Biochemist: The target is a phycobilisome protein from Nostocales: MDDYNQTAKNDFLYERFRYLGKFTPQNYLFNANLQEFSQRVSYLCNLQTLGKISSQDCYEEIELLWQQLTQSFKALGIERKDVNE

The starting antibody Fv, numbered sequentially along each chain, is: VH: QVQLKESGPGLVAPSQSLSITCTVSGFKLILRDVHWVRQPPGKGLEWLGVISLEGDETYNSALMSRVSISKDNSKSQVFLKMKSLQTDDTAMYYCARGNVQGFLSGVELAYWGQGTSVTVSS VL: QAVVTQESALTTSPGETVTLTCRSSTGAVSGGYYVNWVQEKPDHLFTGLIGGTTNRLPGVPARFSGSLIGDKAALTITGAQTEDEAIYFCALVYGGQLVFGGGTKLTVL

Predicted complex (target, then binder):
């Protein structure tokens, strides 16, 4: 396991599932962000289901999360040329 | 418009406890984290802790035995409590809105309150 | 215990490009760290500038940019203006905690 992959993610998050894909620092960090995105979407779903936020508010919050995931993905610099194996 | 405003006691005697209230508007506490930061006179910033949108707390490890953070989502209020104050706890105390907790984009402290002055003196 | 270090003071002139740096005692500030930049203006007016090392926060002028340069994080002001005279703090996330640097006082003459 590449130790440098753990630094930023472990500071604020705990991964729920071990990453078992192709090991690069970038893929590992993206997986952590993807798991967080999933958890946050689930939380928003629960709030909307309980009537604590509106459908519109929920949609807008998910849109913001997607923008954040997109920005983090681009910042990681994952190569498009890394085709399927 | 996102706004945060701190309200505290101003003056506190040594060994007593501090309570500060951060009242927020323009966002819901169930959707954003709130951080507490202090600045002693003429010095830099010291992070005290955060309460997440889900209500989980994380604290500065050097202070965690003395600091607690809680909130009332329905009143849009976040509370900082700090016990066993000494004169070096004299500082400006701020609350600031964070991003969605722990996302890889990191902590974003875009909006800060104006701060409240706390002096610890006998 | 992590220590975050910044220049204590820098001087620039209107229109010039200036770069402030932020480094960690525990190693290079690279892909695994998220860096925040905060501006303090007179009368304790704090505003966030940069989150996630590179992401400009809402309402922040385009002249501010965040990056990594070598083993440090950097805040670059391209075309500094007199109203940019302020104290700039960086912050790093360490072990679930936010650690601020000592701040850089930027003077714009």
């Amino acid at each position: 396991m590449d130790d440098y992959n753990q630094t930023a993610k472990n500071d604020f998050l705990y991964e729920r599932f071990r990453y078992l894909g192709k090991f690069t620092p970038q893929n590992y960090l993206f997986n952590a962000n993807l798991q967080e995105f999933s958890q946050r979407v689930s939380y928003l779903c629960n709030l909307q289901t309980l009537g604590k936020i509106s459908s519109q508010d929920c949609y807008e919050e998910i849109e913001l999360l997607w923008q954040q995931l997109t920005q983090s993905f681009k910042a990681l610099g994952i190569e498009r040329k890394d085709v399927n194996e | 418009q996102v706004q945060l405003k701190e309200s505290g006691p101003g003056l506190v005697a040594p060994s007593q406890s501090l309570s500060i209230t951060c009242t927020v508007s323009g966002f819901k506490l169930i959707l954003r984290d709130v951080h507490w930061v202090r600045q002693p006179p003429g010095k830099g910033l010291e992070w005290l802790g955060v309460i997440s949108l889900e209500g989980d707390e994380t604290y500065n490890s050097a202070l965690m035995s003395r600091v607690s953070i809680s909130k009332d989502n329905s009143k849009s209020q976040v509370f900082l409590k700090m016990k066993s104050l000494q004169t070096d706890d004299t500082a400006m105390y701020y609350c600031a809105r964070g991003n969605v907790q722990g996302f890889l984009s990191g902590v974003e402290l875009a909006y800060w309150g104006q701060g409240t002055s706390v002096t610890v003196s006998s | 215990q992590a220590v975050v270090t910044q220049e204590s003071a820098l001087t620039t002139s209107p229109g010039e490009t200036v770069t402030l740096t932020c480094r960690s005692s525990t190693g290079a500030v690279s892909g695994g760290y998220y860096v925040n930049w905060v501006q303090e203006k007179p009368d304790h007016l704090f505003t966030g500038l940069i989150g996630g090392t590179t992401n400009r926060l809402p309402g922040v002028p385009a002249r501010f940019s965040g990056s990594l340069i070598g083993d440090k994080a950097a805040l670059t002001i391209t075309g500094a203006q007199t109203e940019d005279e302020a104290i700039y703090f960086c912050a790093l996330v360490y072990g679930g905690q936010l650690v601020f640097g000592g701040g850089t006082k930027l003077t714009v003459l």

Structural biologist: All structures and binding changes here are computed, and none is confirmed by measurement.

Biochemist: What does heavy Val107→Leu do, in CDR-H3?

Structural biologist: The valine packs against target Phe12. Predicted affinity is essentially unchanged, so the starting design remains the template. The pose shifts and leucine finds no lasting contact, suggesting that this packing is dispensable.

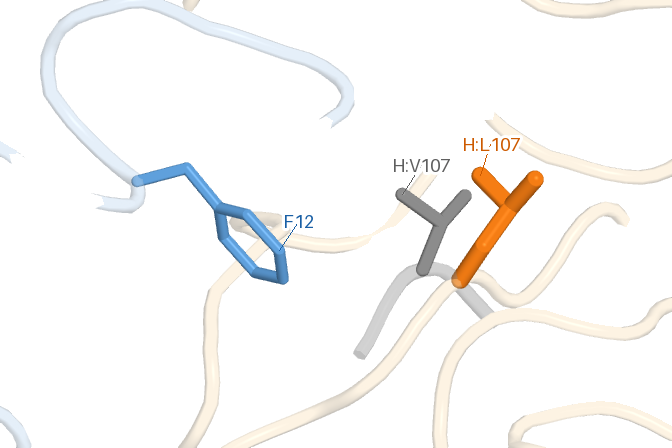
Heavy Val107→Leu beside target Phe12, with old side chains gray, new ones orange and target residues blue. Only one of the repeated predictions is pictured each time, with dashes for its possible hydrogen bonds; the text follows the consensus of the predictions, so the two can differ.

Biochemist: And light Tyr34→Thr with light Val93→Tyr?

Structural biologist: Light Tyr34 has no stable contact, while light Val93 rests on target Phe12. The pair is predicted to be tolerated, without gain. The antibody repositions, and neither new residue engages the target.

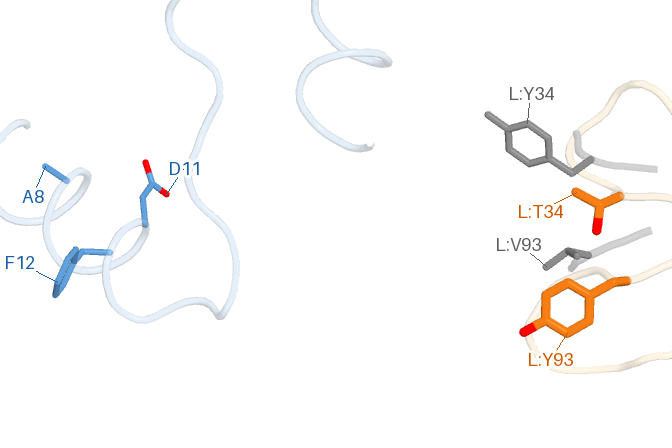
Light Tyr34→Thr and Val93→Tyr near target Asp11 and Phe12.

Biochemist: How about heavy Arg32→Tyr, light Gly31→Trp and light Tyr94→Asn?

Structural biologist: Heavy Arg32 forms a salt bridge with target Glu61, light Gly31 grazes target Leu29, and light Tyr94 holds no contact. This mutant is predicted to be severely damaging. No reliable pose emerges, so the lost charge pair and tryptophan's bulk are only suspects.

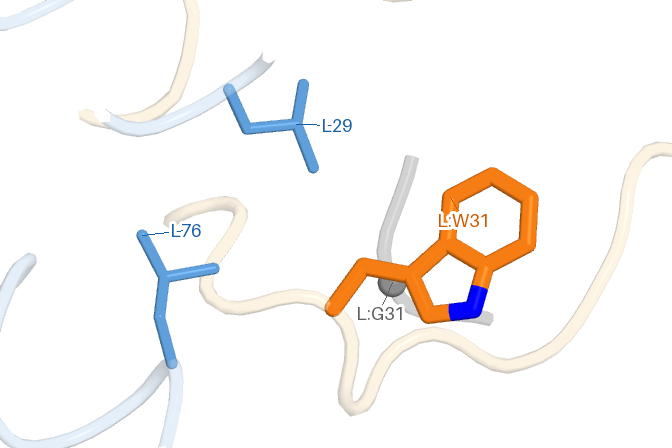
Light Gly31→Trp near target Leu29 and Leu76.

Biochemist: Suppose we combine heavy Leu53→Ile, heavy Gly102→Gln and light Gly32→Tyr?

Structural biologist: Heavy Leu53, in CDR-H2, packs on target Arg40 and Tyr43, with a backbone hydrogen bond to the latter. The heavy and light glycines skim target Glu36 and Tyr4, respectively. Predicted binding is weaker. Yet isoleucine keeps leucine's contacts, glutamine engages target Glu36 and Arg40, and tyrosine reaches target Pro25, so the contacts don't explain the decline.

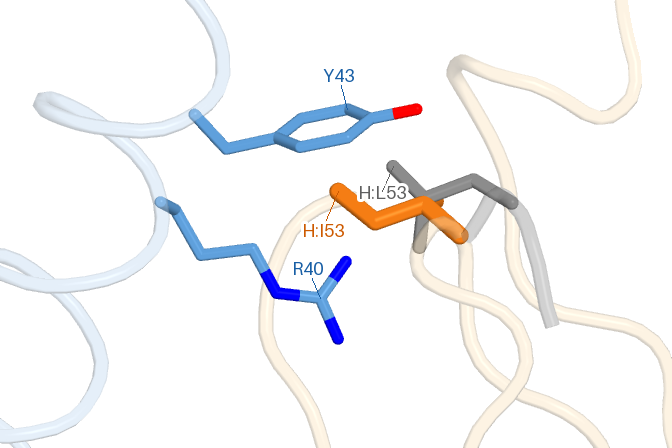
Heavy Leu53→Ile beside target Arg40 and Tyr43.

Biochemist: What about light Gly32→Phe alone?

Structural biologist: That CDR-L1 glycine only brushes target Tyr4. Predicted affinity holds level. The ring settles against target Tyr4, Asn5 and Leu29 in a shifted pose, but the extra packing brings no evident benefit.

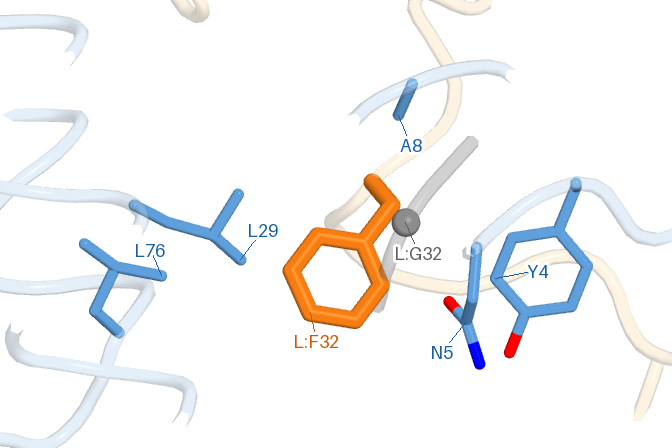
Light Gly32→Phe among target Tyr4, Asn5 and Leu29.

Biochemist: And heavy Gly102→Ser, heavy Ser105→Tyr and light Gly32→Ile?

Structural biologist: The original residues lie at the fringes of target Glu36, Gln68 and Tyr4, respectively. The mutant performs like the template in silico. The new serine stays marginal, tyrosine meets target Leu29, and isoleucine covers target Pro25, Gln26 and Leu29. Simply covering this patch seems insufficient.

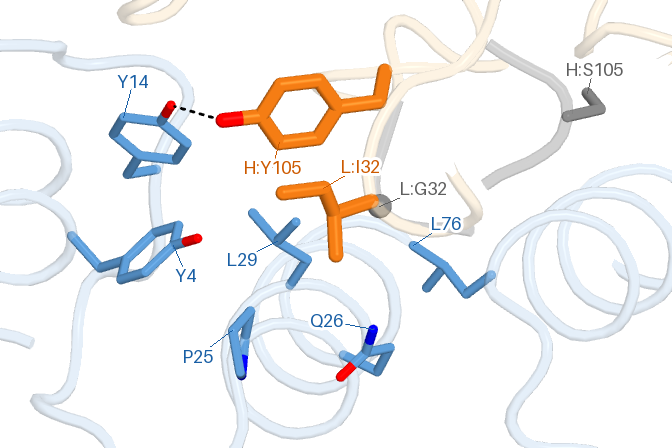
Heavy Ser105→Tyr and light Gly32→Ile near target Pro25, Gln26 and Leu29, with the old binder overlaid on the new pose.

Biochemist: What happens with heavy Arg32→Ala and heavy Glu54→Arg?

Structural biologist: The arginine pairs with target Glu61, and the glutamate lies against target Tyr43. Predicted affinity decreases. The pose moves and alanine loses the salt bridge. Heavy Arg54 gains one with target Glu36 but sits near the target's positive Arg16 and Arg40. Either the lost pairing or repulsion could be responsible.

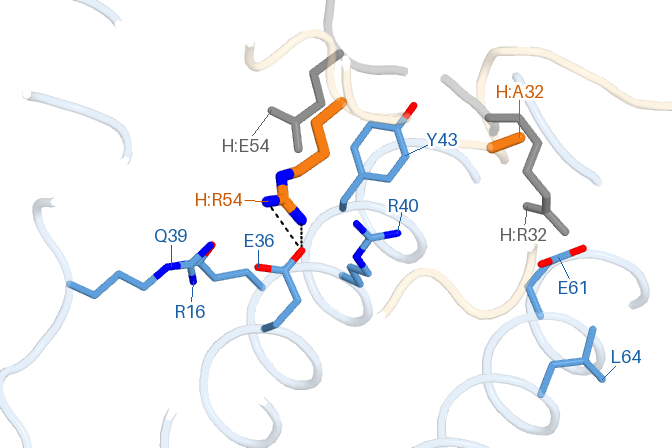
Heavy Arg32→Ala and Glu54→Arg with target Arg16, Glu36, Arg40 and Glu61.

Biochemist: And heavy Glu54→Met?

Structural biologist: Again we start from glutamate against target Tyr43. The substitution is predicted to boost binding, and this mutant becomes the template. Methionine packs on target Gln39 as well as Tyr43, while light Tyr34 reaches target Leu76. A flexible, uncharged side chain probably suits this aromatic surface because no charge has to shed water.

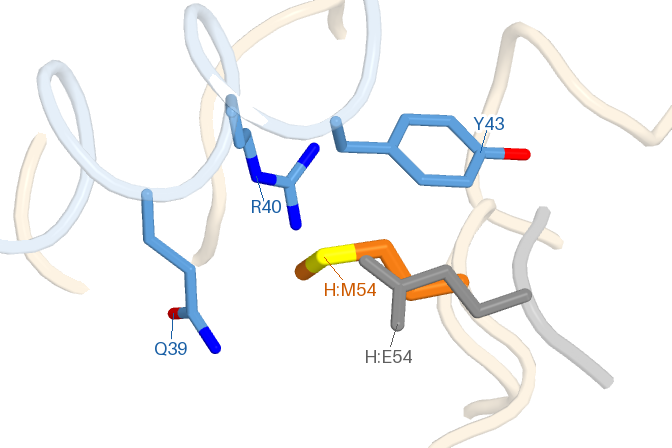
Heavy Glu54→Met beside target Gln39, Arg40 and Tyr43.

Biochemist: What of heavy Leu31→Arg, Arg32→Glu and Leu53→Ile together?

Structural biologist: In order, the old residues contact target Ile53 and Glu61, bridge to Glu61, and lie on Arg40 and Tyr43. Predicted binding is far weaker. There is no trustworthy pose to inspect. Placing glutamate where it could repel target Glu61 is a plausible cause, though it isn't isolated.

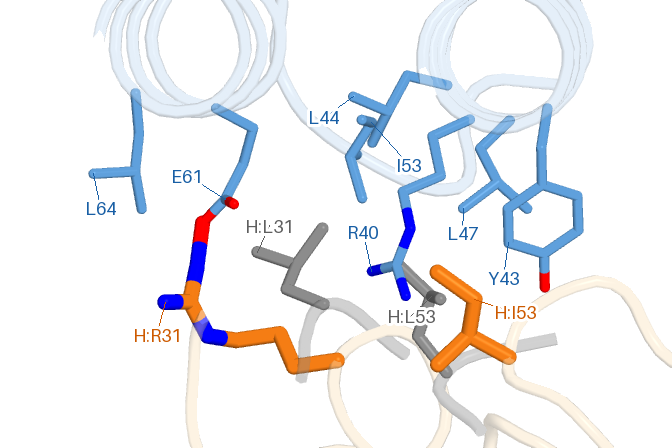
Heavy Leu31→Arg and Leu53→Ile with target Arg40, Tyr43, Ile53 and Glu61.

Biochemist: How do heavy Leu104→Arg and light Gly32→Arg fare?

Structural biologist: In the current template, the leucine packs on target Ala32 and the glycine grazes target Leu29. The pair outperforms the template in silico and is carried forward. Heavy Arg104 hydrogen-bonds to the target Tyr14 backbone and, through its own backbone, to target Glu36, also packing on target Glu15 and Ala32. Light Arg32 rests on target Pro25. A long, positive side chain plausibly suits the acidic surroundings of heavy 104, but the credit can't be divided.

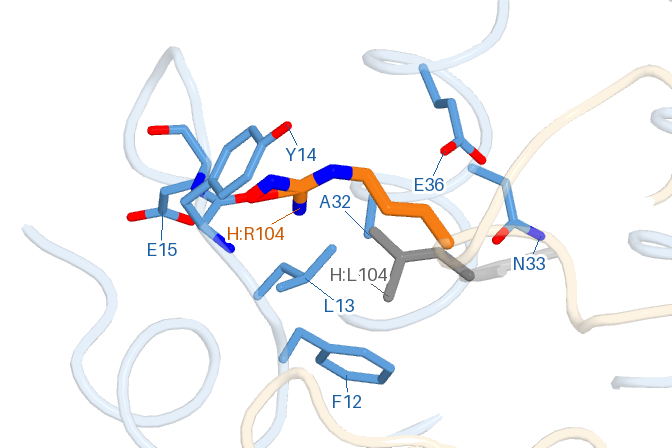
Heavy Leu104→Arg among target Tyr14, Glu15, Ala32 and Glu36.

Biochemist: What follows from heavy Ile30→Gly with light Arg32→Gly?

Structural biologist: The isoleucine packs on target Leu47 and makes a backbone hydrogen bond to target Tyr43, while the arginine touches target Pro25. Predicted affinity decreases sharply. That hydrogen bond survives, but both packing contacts vanish, and heavy Arg104 loses its bond to target Glu36. Two glycines may also leave the loops too flexible.

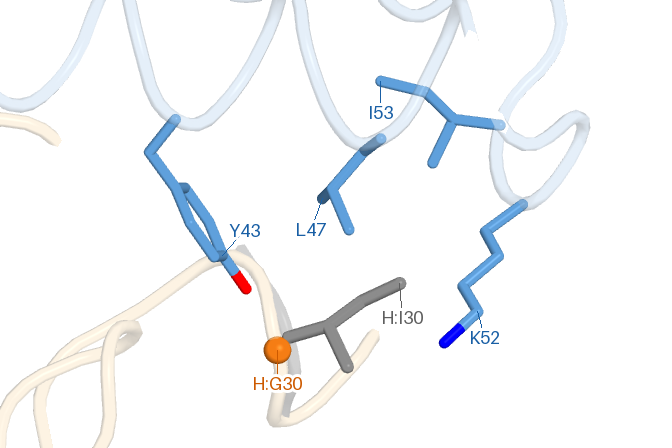
Heavy Ile30→Gly near target Tyr43 and Leu47.

Biochemist: And heavy Asp33→Asn?

Structural biologist: This CDR-H1 aspartate forms a salt bridge with target Arg40 in the template. The substitution is predicted to diminish binding. Asparagine hardly reaches that arginine, and CDR-H3 loses contacts with target Asn33, Glu36 and Phe37. Since the two side chains are similar in size, the negative charge is probably what matters.

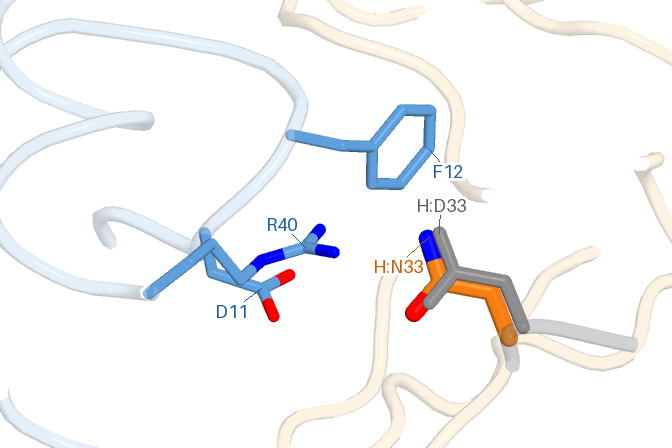
Heavy Asp33→Asn near target Arg40.

Biochemist: What about heavy Gly98→Thr, Gln101→His and Gly106→Trp, all in CDR-H3?

Structural biologist: The first glycine has no lasting contact, and the second skims target Gln68. The glutamine hydrogen-bonds with target Asn33 and Gln68 and packs on target Phe37, Leu65 and Gln68. The combination is predicted to be advantageous and becomes the template. Histidine hydrogen-bonds to target Glu61, packs on target Leu64 and Leu65, and keeps the backbone bond to Gln68. Tryptophan spreads across target Gln68, Gln71 and Ser72, while threonine makes no firm contact. The rings may fit this helix face better, though no substitution is separated from the others.

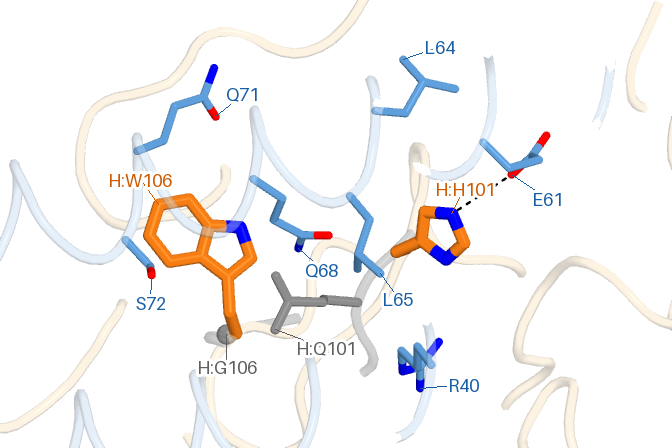
Heavy Gln101→His and Gly106→Trp along target Glu61, Leu65, Gln68 and Ser72.

Biochemist: And heavy Arg32→Lys with heavy Leu53→Trp?

Structural biologist: Arginine bridges to target Glu61, and leucine sits on target Arg40 and Tyr43. This mutant underperforms badly in silico. Lysine keeps the salt bridge. Tryptophan adds packing on target Leu44 but loses the backbone hydrogen bond to Tyr43. Its bulk may displace the loop, though lysine could contribute too.

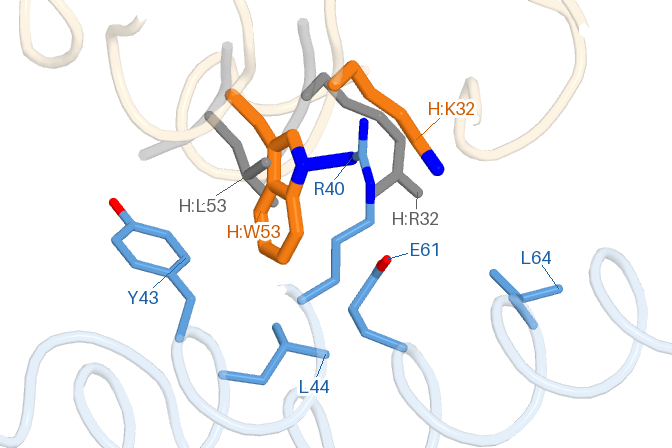
Heavy Arg32→Lys and Leu53→Trp with target Arg40, Tyr43, Leu44 and Glu61.

Biochemist: What does light Gly95→Pro do, in CDR-L3?

Structural biologist: The glycine loosely borders target Asn10, Asp11, Phe12 and Tyr14. Proline is predicted to be tolerated, with no advantage. It grazes target Phe12 and Leu13, while light Tyr94 leaves target Asp11 and light Gly96 loses its backbone bond to Phe12. Those contacts appear to matter little.

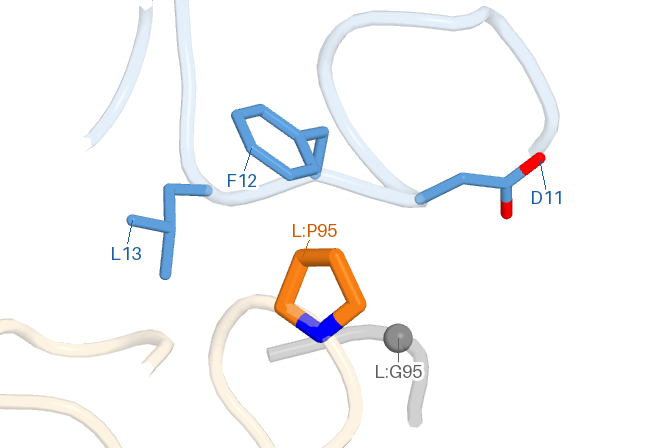
Light Gly95→Pro near target Asp11, Phe12 and Leu13, with the old binder overlaid on the new pose.

Biochemist: And light Tyr33→Pro?

Structural biologist: The tyrosine has no consistent target partner. Predicted binding stays about the same. Proline gains packing on target Leu76, and the same two CDR-L3 contacts disappear, again at no apparent net cost.

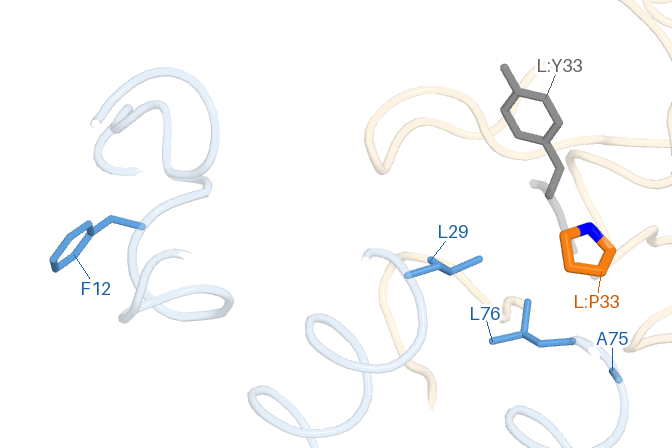
Light Tyr33→Pro near target Ala75 and Leu76.

Biochemist: How about heavy Ile30→Leu?

Structural biologist: Isoleucine contacts target Leu47 through its side chain and target Tyr43 through its backbone. Predicted affinity hardly moves, so the template stands. Leucine keeps only the hydrogen bond, which suggests that lost Leu47 packing alone doesn't explain the earlier double-glycine result.

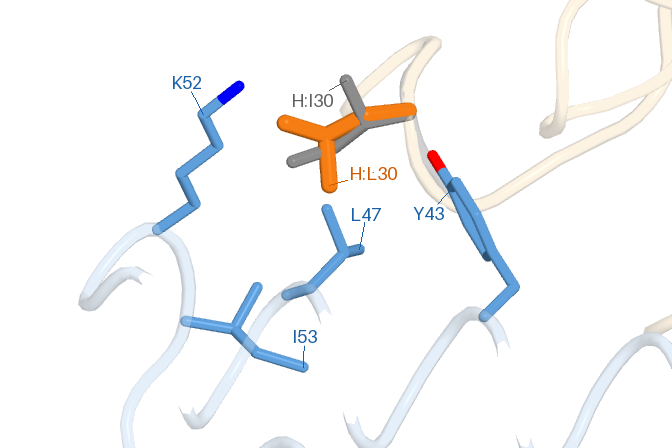
Heavy Ile30→Leu near target Tyr43 and Leu47.

Biochemist: Which design comes out best overall?

Structural biologist: The one carrying heavy Glu54→Met, Gly98→Thr, Gln101→His, Leu104→Arg and Gly106→Trp, plus light Gly32→Arg. Its predicted binding is far stronger than the starting design's, and its interface is modelled with confidence.

Its sequence is: VH: QVQLKESGPGLVAPSQSLSITCTVSGFKLILRDVHWVRQPPGKGLEWLGVISLMGDETYNSALMSRVSISKDNSKSQVFLKMKSLQTDDTAMYYCARTNVHGFRSWVELAYWGQGTSVTVSS VL: QAVVTQESALTTSPGETVTLTCRSSTGAVSGRYYVNWVQEKPDHLFTGLIGGTTNRLPGVPARFSGSLIGDKAALTITGAQTEDEAIYFCALVYGGQLVFGGGTKLTVL

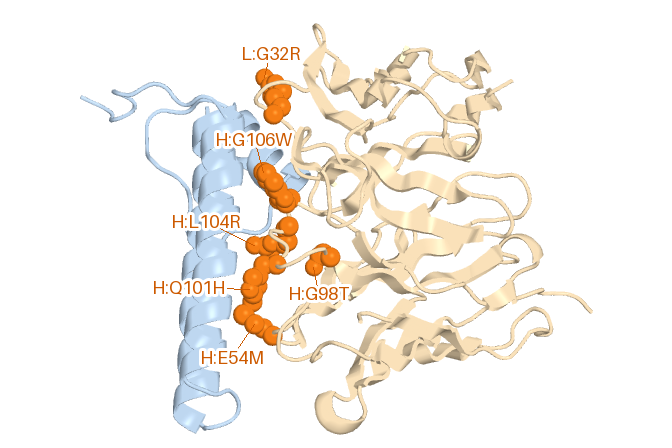
The whole final complex, with the target pale blue, the binder pale orange and side chains that differ from the start as orange spheres.

Biochemist: So what does this target want from a binder?

Structural biologist: The predictions favor complementary charges: an acid at heavy 33 for target Arg40, and arginine at heavy 32 and 104 for target Glu61 and Glu36. Around target Tyr43, they favor leucine at heavy 53, uncharged methionine at heavy 54, and backbone hydrogen bonds from heavy 30 and 53.

They also favor rings along the target helices. Heavy Phe103 lies among target Phe37, Leu65 and Leu69, heavy His101 and Trp106 both engage target Gln68, and light Tyr34 spans target Leu29 and Leu76. Light Arg32 adds contact with target Pro25. Only heavy 33 and 54 among these preferences rest on single substitutions.

The predictions argue against neutralizing heavy 33 and, less cleanly, against removing the positive charge at heavy 32, putting tryptophan at heavy 53, or placing glycine at both heavy 30 and light 32. Contacts with target Phe12 seem expendable, and added packing alone often leaves predicted affinity unchanged.